# Substitutions in a minibinder against a GAF domain-containing protein

The starting design is an 80-residue minibinder that cannot be placed with confidence on its target, a GAF domain-containing protein. All structures and binding effects described here are computed predictions rather than measurements.

Target sequence: MFQKINDTGSRVDNYEILIKQLDALIADERDEIANLANAAGLLNQFLNDINWVGFYIWKHNELVLGPFQGLPACIRIPYGKGVCGSAVANKETLNVPNVNHFPGHIVCDAASQSEIVIPIFVHGHIYGVLDIDSPILNRFDKTDQHYLETFVAVLSEALEKAHAI

Starting design: QLTAKSKDPAEIEAIVLKFLIENGLDTPENIAKLKDVISIADAAEKDGLYYAQFNNYFLSIDVDVEEGTYSMKLKELPPQ

Modelled complex:
């Protein structure tokens, strides 16, 4: 039985519960679309003050829209473009306190003011990104980044099982 | 690649400008981008990361408002 996280606990405790919920949902499932869809839904329920959360999947030479929660989004994002494409090129999390100051920002939803993008690696190769937008400036602090990176690490492990030969 | 930490944003600007000059990247466009990102970071009221790109080089400036510090990282992005 899936249970909603009690938001009266500490931010750290709530994130730790979120990570356990993700692991429970995805550990025995091998279908990548199911796992990404549930991960996006879980994050959308957990995170306050966001307008979009979802995945872009690396296909050939670009990111392509995967499972998400929010308004319809940009379908394809080139390498090195926008926050998502730059996160792939940098191979690291980009945590943008104000998207209006980000070089080459791609506007998919005009409501977005801050954005965090975490690259997902499977077997040492780029698989895609987790992308989260907020209508609030500076939405994602160091605690958010740490635990969202942990969230992605758990998801990467499940994706590696799905891509095992 | 190139990292630095300072309490003076002008010192960060000088370090990056020196790099641009030494690598033939000191175009008017890149110099304007550098001045803009330093100005934005200097004006920051909250902790945060500020970014600029000079050709194939990506700059991040991590601002710690409580400590009054600016930590920069400048690295070359791999080609597609």
């Amino acid at each position: 039985m899936f249970q909603k996280i009690n938001d009266t606990g500490s931010r750290v405790d709530n994130y730790e519960i979120l990570i356990k919920q993700l692991d429970a949902l995805i550990a025995d499932e091998r279908d990548e679309i199911a796992n990404l869809a549930n991960a996006a839904g879980l994050l959308n329920q957990f995170l306050n003050d966001i307008n979009w959360v979802g995945f872009y999947i690396w296909k050939h030479n670009e990111l392509v829209l995967g499972p998400f929660q929010g308004l319809p989004a940009c379908i394809r994002i080139p390498y090195g473009k926008g926050v998502c494409g730059s996160a792939v090129a940098n191979k690291e999390t980009l945590n943008v306190p104000n998207v209006n100051h980000f070089p080459g920002h791609i506007v998919c939803d005009a409501a977005s003011q801050s954005e965090i993008v975490i690259p997902i690696f499977v077997h040492g190769h780029i698989y895609g990104v987790l992308d989260i937008d907020s209508p609030i400036l500076n939405r994602f602090d160091k605690t958010d980044q740490h635990y969202l990176e942990t969230f992605v690490a758990v998801l990467s492990e499940a994706l590696e099982k799905a891509h095992a030969i | 690649q190139l990292t630095a930490k300072s309490k003076d944003p002008a010192e960060i600007e000088a370090i990056v400008l020196k790099f641009l000059i030494e690598n033939g990247l000191d175009t008017p466009e890149n110099i304007a981008k550098l001045k803009d990102v330093i100005s934005i970071a200097d004006a920051a009221e909250k902790d945060g990361l500020y970014y600029a790109q000079f050709n194939n080089y990506f700059l991040s400036i991590d601002v710690d408002v409580e400590e009054g510090t600016y930590s920069m990282k400048l690295k070359e992005l791999p080609p597609q």

Each candidate is made from the best design so far, called the incumbent, and compared with it. Substitutions are always in the binder.

## 1. I40Y

What happens when Ile40, in the binder's second helix, becomes tyrosine?

Prediction: The candidate comes out ahead and becomes the incumbent. The binder now has a defined pose, with Tyr40 against target His101. An aromatic ring plausibly suits the flat histidine better than branched isoleucine does.

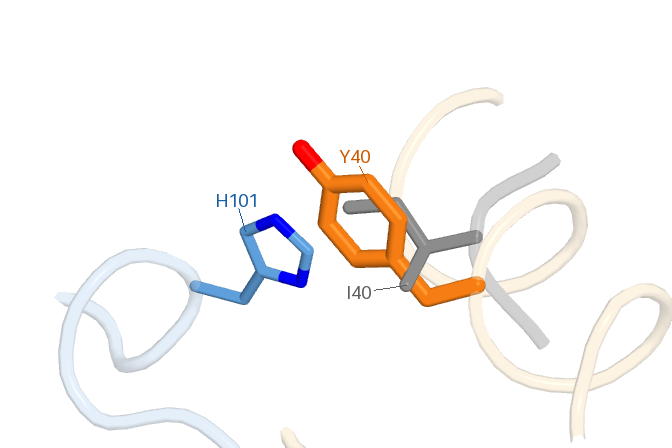
I40Y beside target His101, with the old side chain gray, the new one orange and the target residue blue. Throughout, dashed lines are the polar contacts of just the one model drawn; the description keeps to bonds found in a majority of the models.

## 2. Y40L+Q80E

How does the binder fare with leucine at position 40 and glutamate at its C-terminus?

Prediction: The pair is predicted to be neutral, so the incumbent stays. Leu40 still rests on target His101. Residue 80 moves from target Tyr79 to target Trp58 and Asn61, while binder Tyr50 leaves target Pro97. Both substitutions may be harmless, or their effects may cancel.

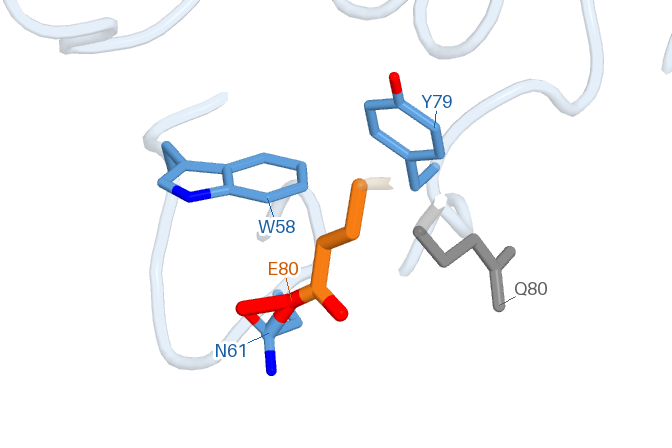
Q80E with target Trp58, Asn61 and Tyr79.

## 3. Y50L+K75S

What if binder Tyr50, in strand 2, becomes leucine while Lys75, in strand 4, becomes serine?

Prediction: This candidate is expected to be a much weaker binder and is dropped. In the incumbent, Tyr50 touches target Pro97, while Lys75 lies along target Asn90, hydrogen-bonds to its backbone and forms a salt bridge with target Glu92. Afterwards no reliable pose remains, and neither substitution can be blamed alone.

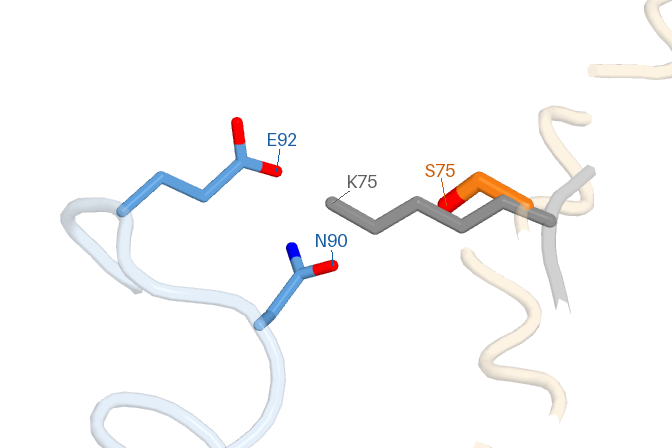
K75S with target Asn90 and Glu92.

## 4. K46H

What follows from replacing Lys46, in a binder loop, with histidine?

Prediction: K46H is predicted to be beneficial and is carried forward. Lysine only grazes target Asn138, whereas histidine settles against it. The compact polar ring may match that amide better than a long, flexible chain.

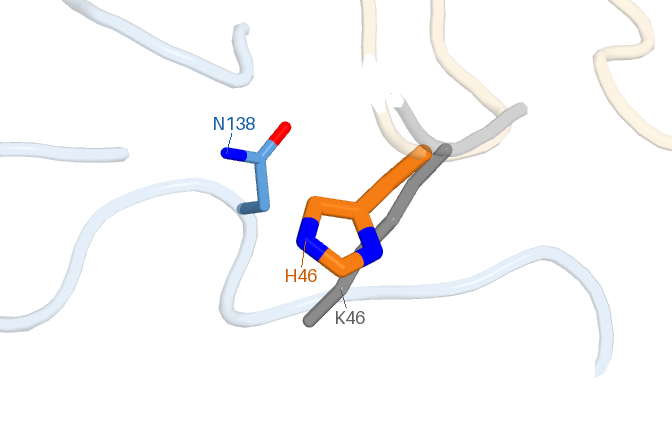
K46H with target Asn138.

## 5. K75I

How does isoleucine compare with lysine at binder position 75?

Prediction: It comes out far behind, and Lys75 stays. Isoleucine can supply neither the hydrogen bond to the target's Asn90 backbone nor the salt bridge to its Glu92, and the binder's placement becomes uncertain. This single substitution suggests that the site needs a long, positively charged side chain, which also fits candidate 3.

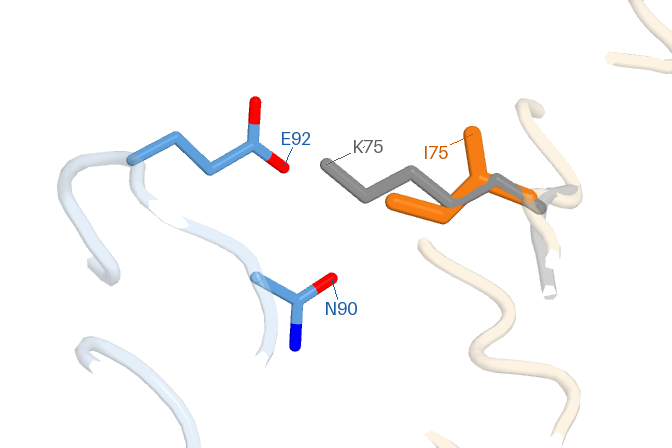
K75I with target Asn90 and Glu92.

## 6. L49F+D62V

What is the effect of phenylalanine at position 49 in binder strand 2, together with valine at 62 in strand 3?

Prediction: The pair is predicted to be deleterious and is set aside. Leu49 skims target Asn95, Pro97 and Gln145, while Phe49 sits more firmly on Asn95. However, valine gives up the salt bridge from Asp62 to target Lys142 and finds no steady partner. That loss may outweigh the added packing, though the substitutions are not tested separately.

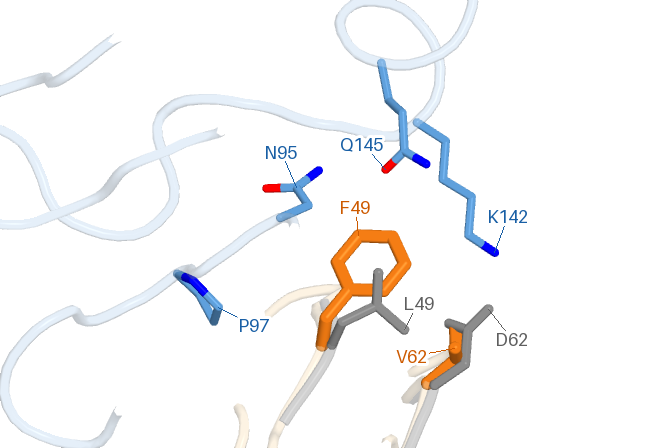
L49F+D62V with target Asn95, Pro97, Lys142 and Gln145.

## 7. Y40W+A52K

What happens when binder Tyr40 becomes tryptophan and Ala52, in strand 2, becomes lysine?

Prediction: A far weaker binder is expected, so neither is kept. Beforehand, Tyr40 rests on target His101 and Ala52 brushes target Pro103. With both enlarged, the binder has no dependable placement. Crowding is possible, but either substitution could be responsible.

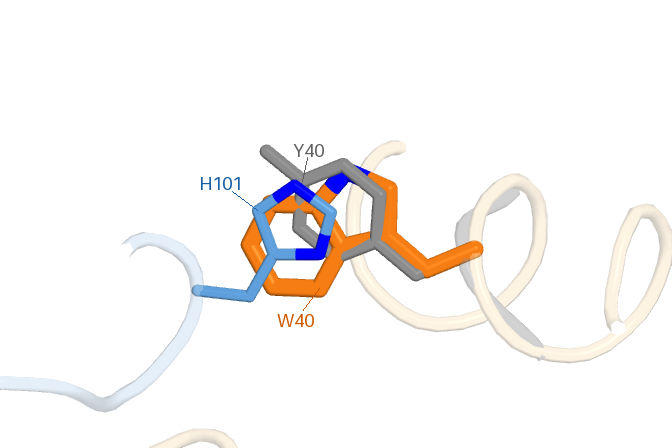
Y40W with target His101.

## 8. A52Y+D64W

How does the binder respond to aromatic rings at position 52 and at position 64 in strand 3?

Prediction: The combination is predicted to be very harmful and is discarded. Ala52 and Asp64 only just reach target Pro103 and Lys142, respectively, yet replacing them leaves the pose unresolved. Losing such light contacts hardly explains this. Position 52 may have little room, although neither this candidate nor the previous one isolates it.

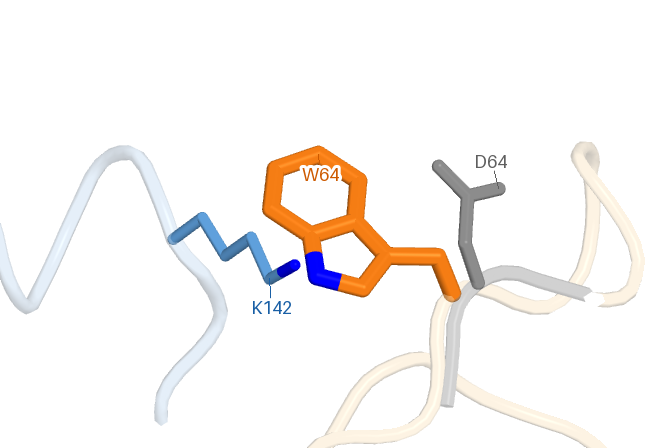
D64W with target Lys142.

## 9. Y50E

What does exchanging binder Tyr50 for glutamate do?

Prediction: The candidate comes out far ahead and takes over as incumbent. Where tyrosine leans on target Pro97, glutamate meets target His101 and hydrogen-bonds to it. A carboxylate is a good acceptor for a histidine NH, which probably explains the gain, even though binder Gln80 loses its packing against target Asn61.

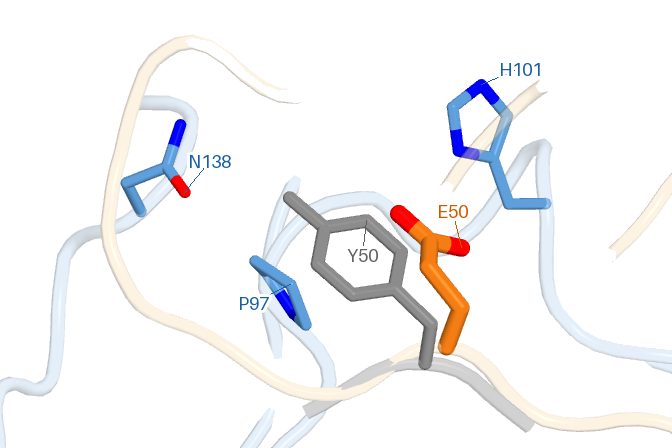
Y50E with target Pro97, His101 and Asn138.

## 10. L77F

What if Leu77, in the binder's C-terminal loop, becomes phenylalanine?

Prediction: L77F is predicted to be strongly deleterious, and leucine stays. Both side chains lie against target Ala89 and Asn90, and binder Gln53 even gains contact with target Pro103. The contacts do not account for this result.

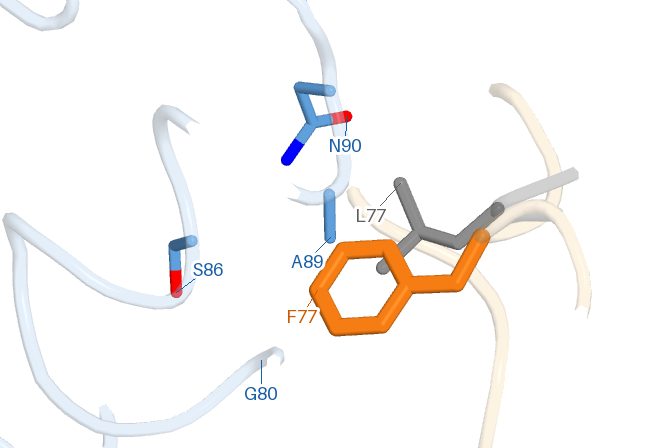
L77F with target Gly80, Ser86, Ala89 and Asn90.

## 11. F58S

How does serine fare in place of Phe58 in binder strand 3?

Prediction: The candidate is expected to be a weaker binder and is not kept. Phenylalanine covers target Asn90, Leu94 and Phe102, whereas serine only hydrogen-bonds to Asn90.

Nearby contacts also shift. Binder Tyr51 leaves target Asn95 for Ser86 and Asn90, binder Leu49 reaches target Leu94, and binder Glu50 loses its hydrogen bond to target His101. The new contacts apparently cannot replace a ring on this hydrophobic patch.

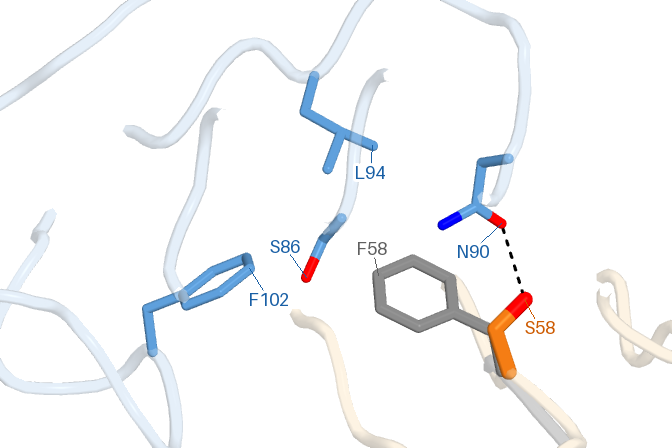
F58S with target Ser86, Asn90, Leu94 and Phe102.

## 12. G48M

What comes of changing Gly48, in binder strand 2, to methionine?

Prediction: This candidate falls far behind, so glycine remains. Methionine turns a glancing contact with target Pro97 into a fuller one, and binder Gln53 reaches target Pro103, but binder His46 comes away from target Asn138. Glycine's small size or backbone freedom may help position the neighboring loop.

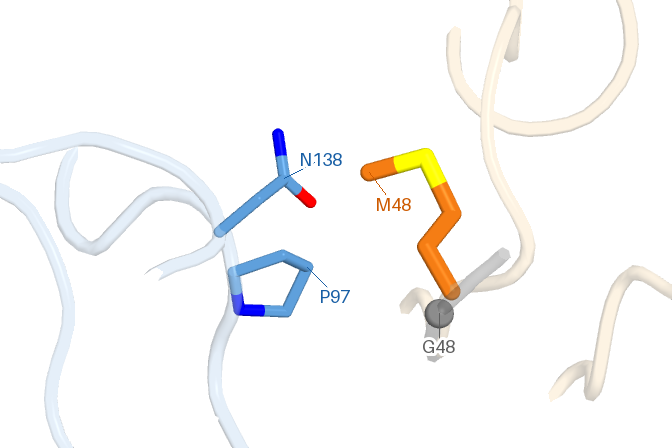
G48M with target Pro97 and Asn138.

## 13. Y40S

What happens with serine instead of tyrosine at binder position 40?

Prediction: Y40S is predicted to be very harmful, and Tyr40 is retained. Serine scarcely reaches target His101, where tyrosine sits closely, and renewed packing of binder Gln80 on target Asn61 does not compensate. The position seems to need bulk, with shape also mattering, since tyrosine does better than the original isoleucine.

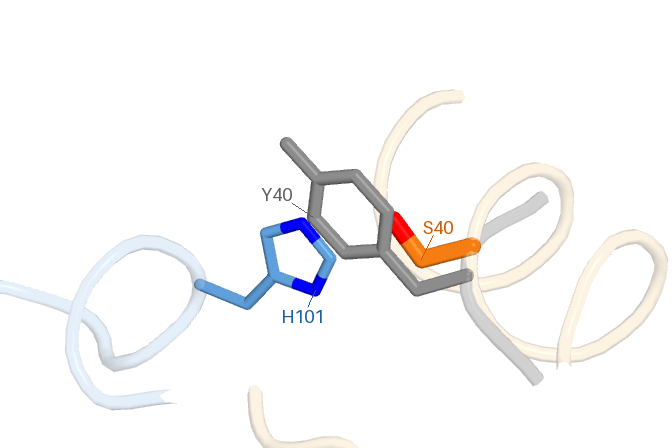
Y40S with target His101.

## 14. L49T+D64M

How do threonine at binder position 49 and methionine at 64 perform together?

Prediction: They are predicted to be helpful, and both join the incumbent. Thr49, like leucine, only brushes target Asn95 and Pro97. Asp64 has no lasting target contact in the previous incumbent, whereas Met64 lies against target Lys142, perhaps along its hydrocarbon stem. Binder Gln53 also gains contact with target Pro103. Neither substitution can be credited alone.

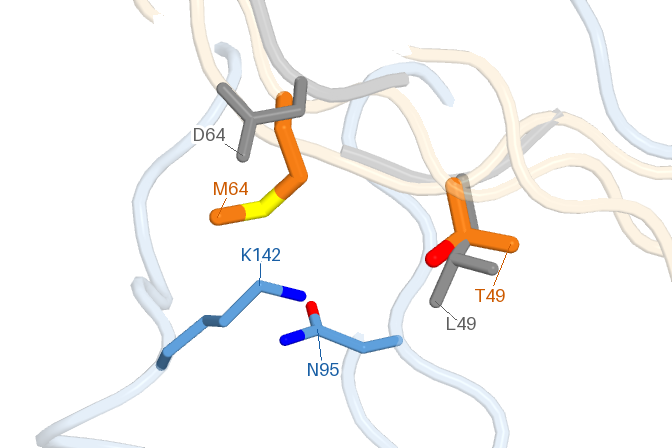
L49T+D64M with target Asn95 and Lys142.

## 15. Q53W+Q80I

What if binder Gln53, in strand 2, becomes tryptophan and the terminal Gln80 becomes isoleucine?

Prediction: A much weaker binder is expected, and the incumbent stands. Residue 53 leaves target Pro103 for target Ser86 and Ala89, hydrogen-bonding to the serine. Ile80 still touches target Tyr79 but loses glutamine's packing on target Asn61 and the hydrogen bond to that residue's backbone. Binder Lys75 gains a hydrogen bond to target Asn90. The losses may outweigh these gains, but each substitution's share is unknown.

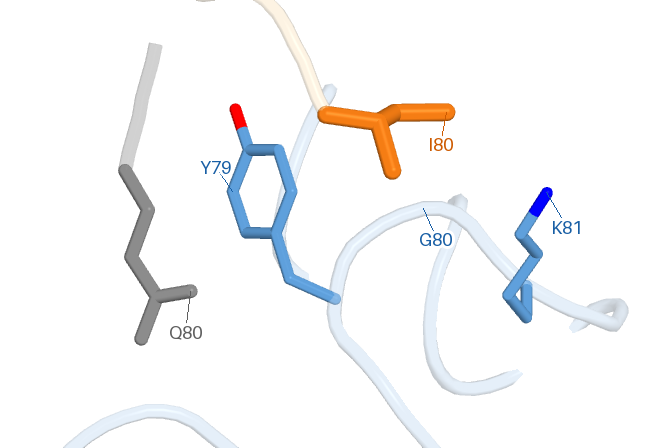
Q80I, with the old binder laid onto the new pose, beside target Tyr79, Gly80 and Lys81.

## The resulting design

The best design overall is candidate 14, which carries I40Y+K46H+L49T+Y50E+D64M. It comes out far ahead of the start in the prediction, and its interface is modelled with confidence.

Final sequence: QLTAKSKDPAEIEAIVLKFLIENGLDTPENIAKLKDVISYADAAEHDGTEYAQFNNYFLSIDVMVEEGTYSMKLKELPPQ

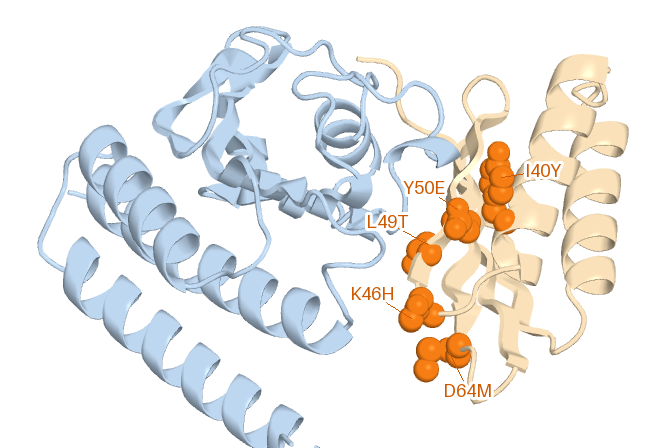
The whole final complex, with the target pale blue, the binder pale orange and side chains that differ from the start as orange spheres.

## What this target wants from a binder

Around target His101, the predictions favor a substantial side chain at binder position 40, with tyrosine best supported, and a hydrogen-bonding glutamate at 50. Aromatic binder residues Tyr51 and Phe58 cover target Leu94 and Phe102, while histidine at 46 suits target Asn138.

Complementary charges are also favored. Binder Lys75 pairs with target Glu92, as does the untested binder Lys73. Binder Asp62 pairs with target Lys142, with Met64 alongside, though both positions were changed only in combinations.

The predictions disfavor serine at binder positions 40 and 58, loss of the lysine at 75, and added bulk at Gly48 or Leu77. Less directly, they support keeping binder Ala52 small and retaining Gln53 and Gln80. Extra contact alone is a poor guide, especially when it displaces an existing interaction.